# Fitting a minibinder to a polar face of a MarR regulator

A polar surface rich in lysine and arginine is awkward to bind: water already satisfies it, so a partner must replace the hydrogen bonds it displaces while making use of scarce nonpolar patches. That is the problem posed by this site on a MarR family transcriptional regulator from Lactobacillaceae.

The target sequence, possibly one domain of the protein: MLIGRLVKQANNAMNQEMNAFAQQYGLTGTQMSIIDFLTHFPGNSCDQHQIENEFGIKRSTTTVLLQRMAKKNLIERYPSPEDRRQKIVTLTAEGQKLSSDVSAYITQYEEKLKADFSEQDISKIKRFLSTMIKEK

The starting binder, a helical protein of 86 residues: SEDLSDKEKKKYLDRIFDVAEQYGLVDEVSGFLASVAGEEIKSVEQAAKKVSKKDLKDLAEFLKKVMKENGIEDLKEVEKIIKELQ

Predicted complex (target, then binder):
């Protein structure tokens, strides 16, 4: 099987497993990933373009996703005082309550991926994947 | 067949976005909606006002096609949406 096809199938399998977990909370796997991403910023808050860049999703699509999350009371989305065309995205108290479980799941999933491999092997795998991501 | 209320169309759009979000296909769905609406879509509510029942069926068929092209085998929900939109 081609390496590129394996990468696609591995991504599909990862998404399927994350979505099964997310369903327990009434979330999609993408919504879970955004919750976790926000926890890496001061105040659990970032500009919308940072989400666009992290997830490789167009601005209009990201707007739809974030509005769907806001309707679930997971985030707030409001104009940036520094650039009215940009939106600030902040976890609500409800979104923050979920963040511990989401981050724990992501950590546990990462540990499972590494379990049967040496640190040397993991380093090579990360280097290979990073090369694919940086390909222009 | 009969057209749908904006509220009913919103429910189908939310289900379609849920499937797309499971498999990282949200830009594809958003792009299809923008093509049909003739403008970028900024919310499910706005999309519901711009699309017909037929457009929703075409969107679900498009999503199913893209899922198959990406090797995704779990087609149950998208097929259910298509059947409901007959």
């Amino acid at each position: 099987m081609l390496i590129g096809r394996l990468v696609k199938q591995a991504n599909n399998a990862m998404n399927q497993e994350m979505n099964a977990f997310a369903q327990q909370y009434g979330l999609t796997g993408t919504q879970m990933s955004i919750i976790d991403f926000l926890t890496h910023f001061p105040g659990n808050s970032c500009d919308q373009h940072q989400i666009e860049n992290e997830f490789g999703i167009k601005r209009s699509t990201t707007t739809v996703l974030l509005q769907r999350m806001a309707k679930k009371n997971l985030i707030e989305r409001y104009p940036s005082p520094e650039d009215r065309r940009q939106k600030i995205v902040t976890l609500t108290a409800e979104g923050q309550k979920l963040s511990s479980d989401v981050s724990a799941y992501i950590t546990q999933y990462e540990e499972k991926l590494k379990a049967d491999f040496s640190e040397q092997d993991i380093s090579k795998i990360k280097r290979f994947l990073s090369t694919m991501i940086k390909e222009k | 067949s009969e057209d749908l209320s904006d509220k009913e169309k919103k429910k189908y759009l939310d289900r379609i976005f849920d499937v797309a979000e499971q498999y990282g296909l949200v830009d594809e769905v958003s792009g299809f909606l923008a093509s049909v609406a003739g403008e970028e879509i900024k919310s499910v509510e706005q999309a519901a006002k711009k699309v017909s029942k037929k457009d929703l069926k075409d969107l679900a068929e498009f999503l199913k096609k893209v899922m198959k092209e990406n090797g995704i085998e779990d087609l149950k929900e998208v097929e259910k949406i298509i059947k409901e939109l007959q």

All structures and binding effects described here are computed, not measured. Each step is compared with the parent sequence, the best design up to that point.

## The first two helices and their neighbours

When isoleucine is put in place of Val26 and valine in place of Asp27, the binder's contact with the target should weaken sharply. Both original residues rest against the target's Ile57 and Thr61, and Asp27 hydrogen bonds to Thr61 and the backbone of target Lys58. Valine's side chain cannot make these bonds, a plausible cause, but the variant has no reliable pose and the two effects cannot be separated.

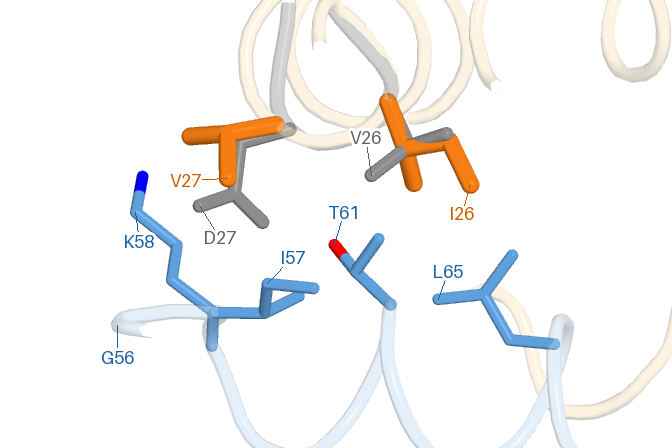
Ile26 and Val27 overlaid on the parent's pose near target Ile57, Lys58 and Thr61, with old side chains gray, new ones orange and target residues blue. Dashes in these pictures mark polar contacts in a single prediction; a bond that most other predictions lack is treated as absent in the text.

The binder next receives lysine in place of Gln22 and aspartate in place of Glu40. The predicted outcome is a decline in binding. Position 22 keeps its backbone hydrogen bond to target Asn19 and adds packing against target Thr28, while position 40 still meets target Ser60. These contacts leave the decline unexplained.

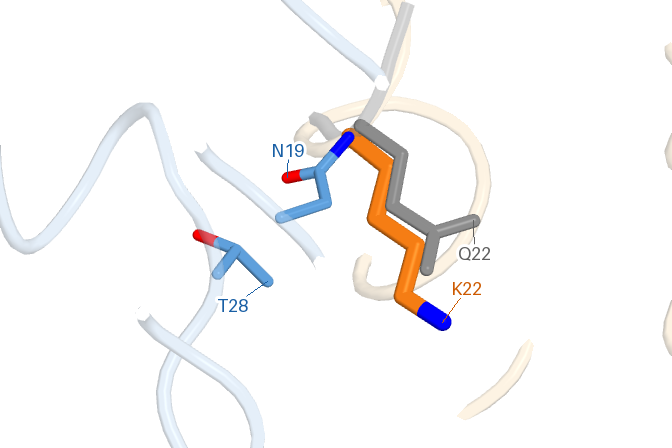
Lysine in place of Gln22, beside target Asn19 and Thr28.

Engineered into the parent sequence, glutamate in place of Asp18 loosens predicted binding. Both acids lie against target Thr28, but only aspartate forms a salt bridge with target Arg68. The extra methylene apparently moves the carboxylate out of position, so conserving charge is not enough.

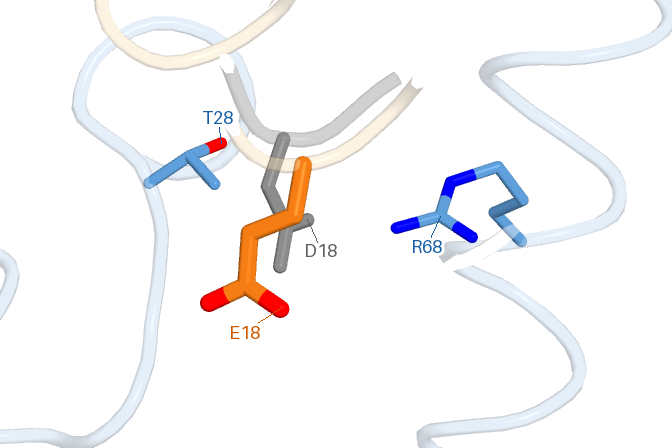
Glutamate in place of Asp18, with target Thr28 and Arg68.

With histidine in place of Val26 and alanine in place of Asn70, binding is expected to weaken. Histidine covers target Ile57 and Thr61 as valine does, whereas position 70 loses its backbone hydrogen bond to target Asn12 and only grazes that residue and target Lys8. Either this loss or the larger, more polar ring could be responsible.

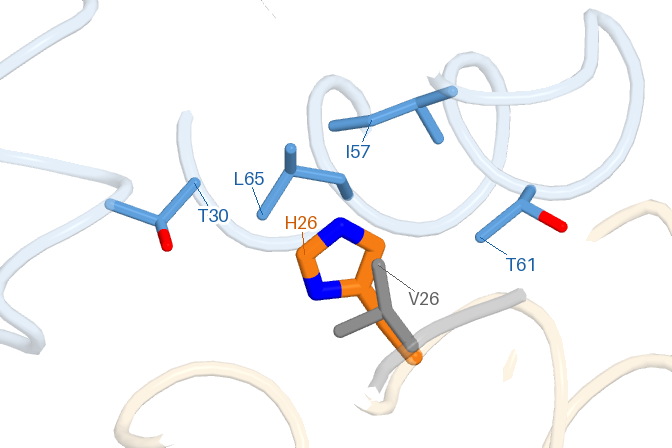
Histidine in place of Val26, near target Ile57 and Thr61.

## The loop beside target Asn12

A single change is made to the binder: lysine in place of Ile72. Predicted binding stays about the same. Each side chain only brushes target Asn12. The backbone bond from binder Asn70 to that residue disappears, which suggests it contributes little.

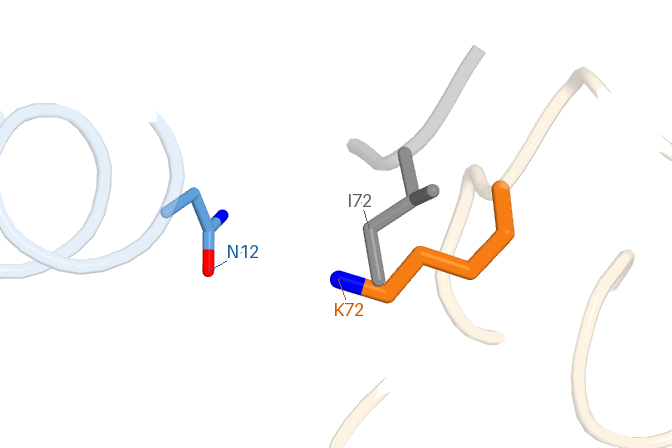
Lysine in place of Ile72, next to target Asn12.

Built into the parent sequence, leucine in place of Ile72 roughly preserves modelled binding. Leucine settles more closely against target Asn12, but hydrocarbon laid on a polar amide probably earns little. Neither substitution at this position is kept.

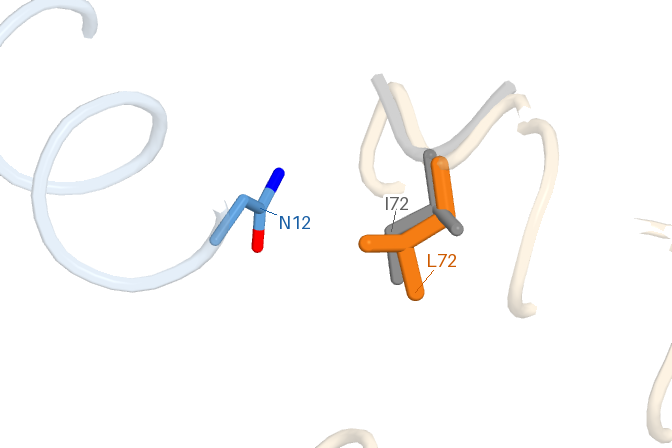
Leucine in place of Ile72, next to target Asn12.

## The helical face and the loop near target Ser60

When glutamate goes in place of Gln22 and lysine in place of Ile41, predicted binding weakens greatly. Glu22 retains the contacts with target Asn19 and adds a hydrogen bond to target Gln23, and binder Glu40 gains one to target Ser60. Position 41 still only skims target Ser60 and Val64. The contacts do not account for the loss; perhaps Ile41 supports the binder's own fold.

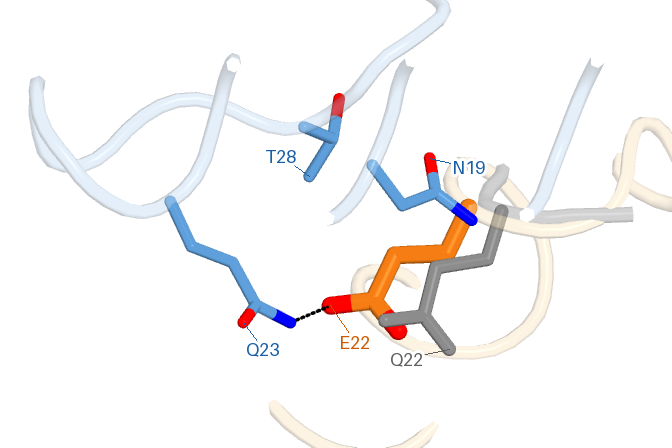
Glutamate in place of Gln22, with target Asn19, Gln23 and Thr28.

The next step puts arginine in place of Phe17 and glutamate in place of Asp18. The computed result is a steep decline, with no dependable pose. In the parent, Phe17 lies against target Val64 and Arg68, and Asp18 pairs with that arginine. A positive charge here could repel Arg68, compounding a glutamate substitution that is already unfavorable alone.

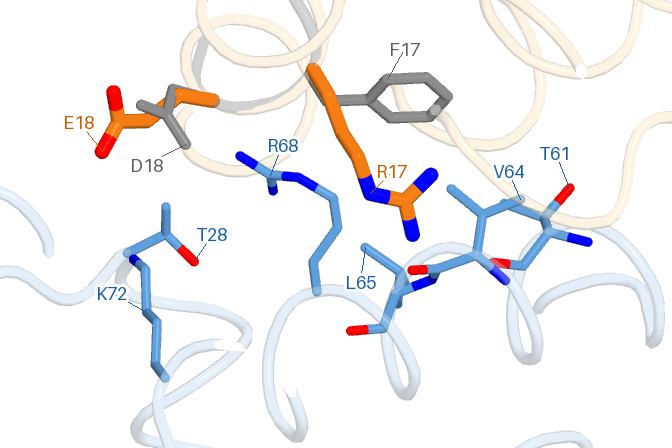
Arg17 and Glu18 overlaid on the parent's pose, near target Thr28, Val64 and Arg68.

Engineered in together, alanine in place of Val26 and asparagine in place of Lys42 tighten predicted binding. Alanine gives up target Ile57 and scarcely reaches target Thr61. Position 42 remains in light contact with target Thr63, Val64 and Gln67, and now Ser60. Binder Glu40 gains a hydrogen bond to Ser60, though it does so in poorer variants too. Less bulk at 26 or less positive charge near a basic surface may help. Both substitutions enter the parent sequence.

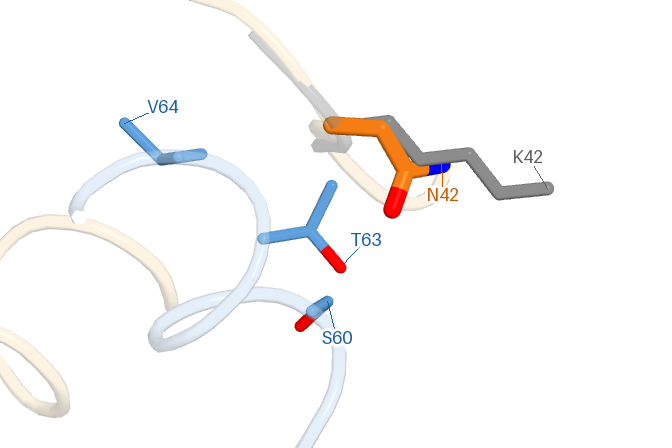
Asparagine in place of Lys42, near target Ser60, Thr63 and Val64.

With aspartate in place of Phe17 and histidine in place of Asn42, contact with the target should weaken severely. The variant cannot be placed with confidence. Since Asn42 is peripheral, the likelier cause is removal of the aromatic ring from target Val64 and Arg68, a surface that a small acid cannot cover even though its charge complements arginine.

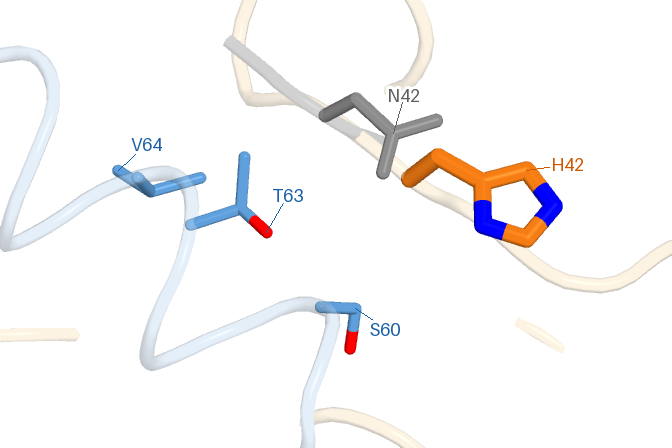
Histidine in place of Asn42, near target Ser60, Thr63 and Val64.

## Around target Thr28 and Arg68

Two changes are made to the binder: asparagine in place of both Glu21 and Ile72. Predicted binding falls steeply, and the pose becomes uncertain. The parent's Glu21 hydrogen bonds to the target's Thr28, packs against its Leu65 and forms a salt bridge with its Arg68, while bonding through the backbone to target Thr30. Shorter, neutral asparagine probably cannot sustain this network. Ile72 hardly meets the target, making it the lesser suspect.

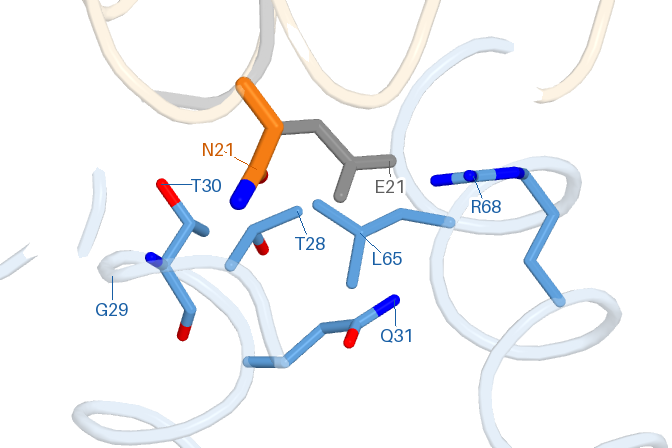
Asparagine in place of Glu21, overlaid on the parent's pose near target Thr28, Thr30 and Arg68.

Introduced into the parent sequence, methionine in place of Gln22 tightens modelled binding. Glutamine packs against target Asn19 and hydrogen bonds to it; methionine keeps the packing, bonds through its backbone and also reaches target Thr28. A flexible, nonpolar chain may cover these residues at a lower cost in shed water. Lysine makes the same contacts in an earlier, poorer double variant, so reach alone is no guarantee. Met22 is carried forward.

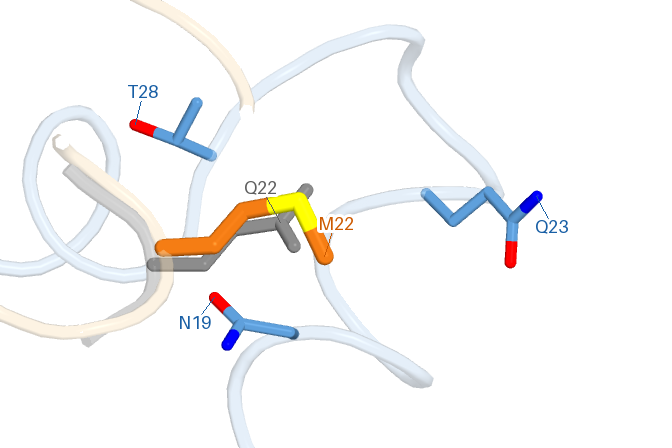
Methionine in place of Gln22, with target Asn19, Gln23 and Thr28.

When asparagine in place of Glu21 is combined with tyrosine in place of Asn70, binding is expected to weaken drastically. No trustworthy pose emerges. Asn70 offers a backbone bond to target Asn12, while Glu21 holds its larger network, here including target Gln31. A similar collapse with different companion substitutions points toward Glu21, without isolating it.

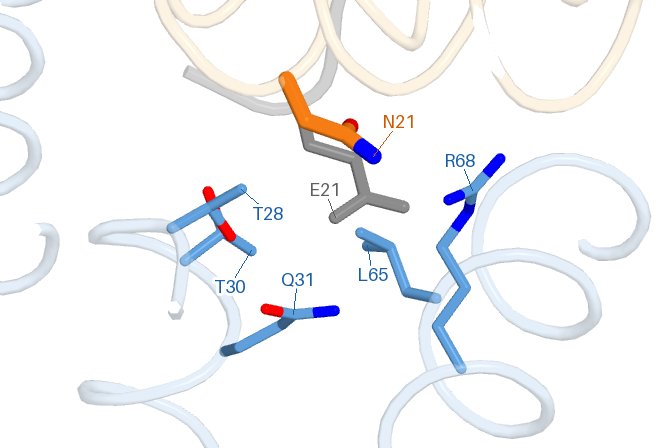
Asparagine in place of Glu21, near target Thr28, Gln31 and Arg68.

The binder then receives serine in place of Asp18. The predicted outcome is a decline. Serine hydrogen bonds to target Arg68 but forfeits the salt bridge and the packing against target Thr28. Taken with the glutamate result, this suggests that both the charge and the length of aspartate matter.

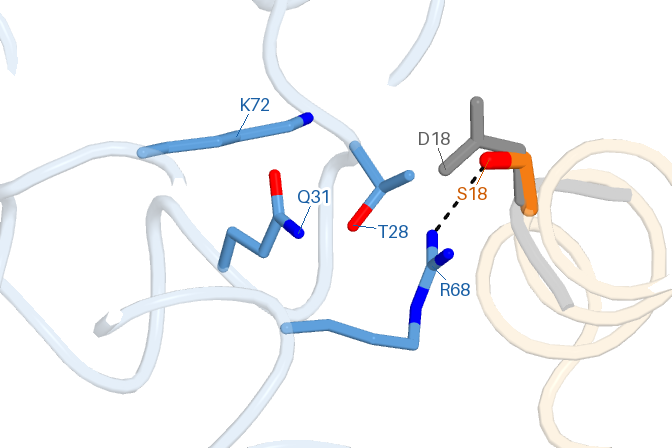
Serine in place of Asp18, near target Thr28 and Arg68.

Engineered into the parent sequence, tryptophan in place of Glu21 and asparagine in place of Ala26 greatly loosen predicted binding, leaving no credible pose. A bulky indole cannot reproduce the salt bridge to target Arg68 and may crowd target Thr28 and Gln31. Asparagine also adds polar bulk where alanine just brushes target Thr61.

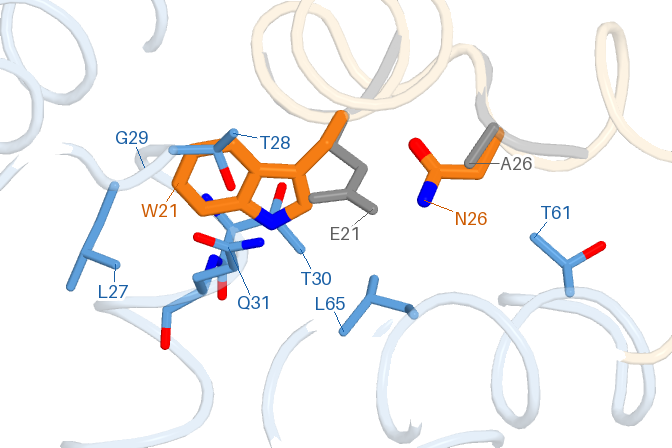
Trp21 and Asn26 overlaid on the parent's pose, near target Thr28, Gln31 and Thr61.

## The second helix and the periphery

With valine in place of Ala26 and glutamine in place of Asp27, modelled binding weakens. Valine packs against target Thr61 again. Glutamine bonds to the backbone of target Gly56 and Lys58 but loses aspartate's hydrogen bond to Thr61 and its packing against Lys58, and binder Met22 slips off target Thr28. Either the restored bulk or the missing aspartate could contribute.

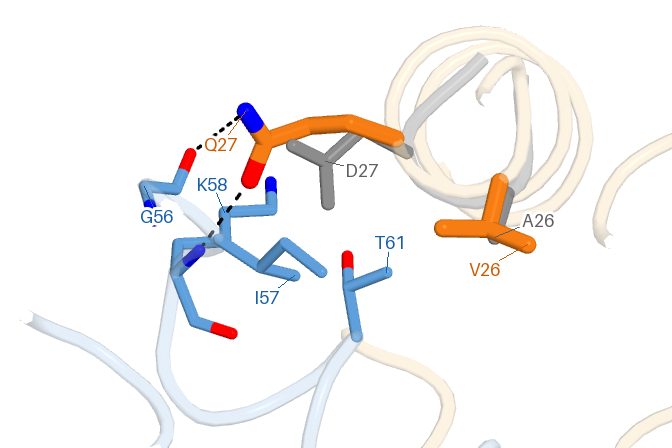
Valine in place of Ala26 and glutamine in place of Asp27, with target Gly56, Ile57, Lys58 and Thr61.

The binder is given leucine in place of both Asp6 and Glu77. The computed outcome is an improvement, and both are kept. Neither position contacts the target steadily before or after, so the interface offers no direct explanation. Both sit in helices, the first and fifth, and leucine's preference for helical structure might steady the fold.

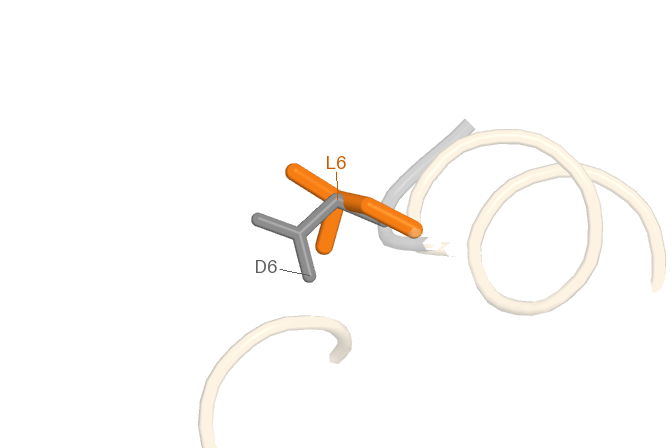
Leucine in place of Asp6, with no target residue close enough to draw.

Built into this parent sequence, glutamate in place of Asn42 leaves predicted binding about the same and is not adopted. Both residues only skirt target Ser60, Thr63, Val64 and Gln67, and the new acid finds no salt bridge. Binder Tyr23 loses its packing against target Asn15 at no evident net cost.

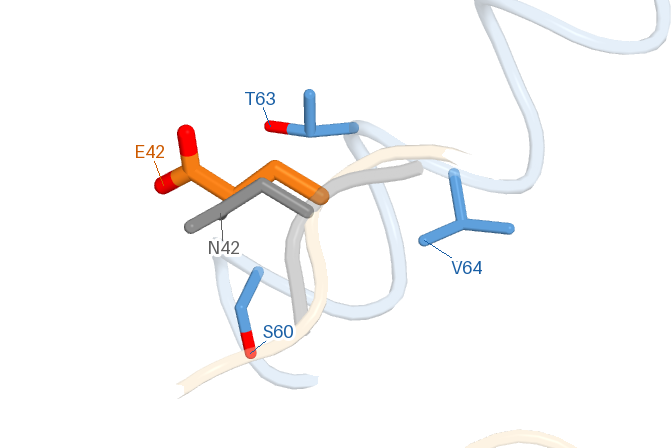
Glutamate in place of Asn42, near target Ser60, Thr63 and Val64.

## The interface as a whole

The best design carries Leu6, Met22, Ala26, Asn42 and Leu77. It is predicted to bind far better than the starting binder, with a confidently modelled interface.

Its sequence is: SEDLSLKEKKKYLDRIFDVAEMYGLADEVSGFLASVAGEEINSVEQAAKKVSKKDLKDLAEFLKKVMKENGIEDLKLVEKIIKELQ

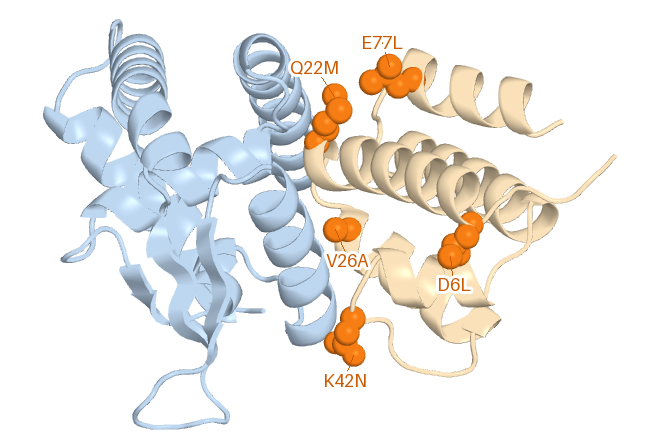
The final complex, with the target pale blue, the binder pale orange and side chains that differ from the start as orange spheres.

The predictions favor a binder that surrounds target Arg68 from its first helix: an aromatic ring at 17 that also covers target Val64, a short acid at 18, and a glutamate at 21 that also reaches target Thr28 and Gln31. Methionine suits position 22, against target Asn19 and Thr28. On the second helix, they favor aspartate at 27 for target Lys58 and Thr61, and probably a small residue at 26. The evidence for 17, 21, 26 and 27 comes from paired substitutions. Salt bridges from binder Asp14 and Glu45 to target Arg68 and Lys71, respectively, add to the charge match but are untested.

Binder positions 42 and 72 tolerate some variety, and positions away from the interface can offer gains. The predictions disfavor a charged residue at 17, resizing or neutralizing the acids at 18, 21 and 27, and trading those well-placed carboxylates for new hydrogen bonds.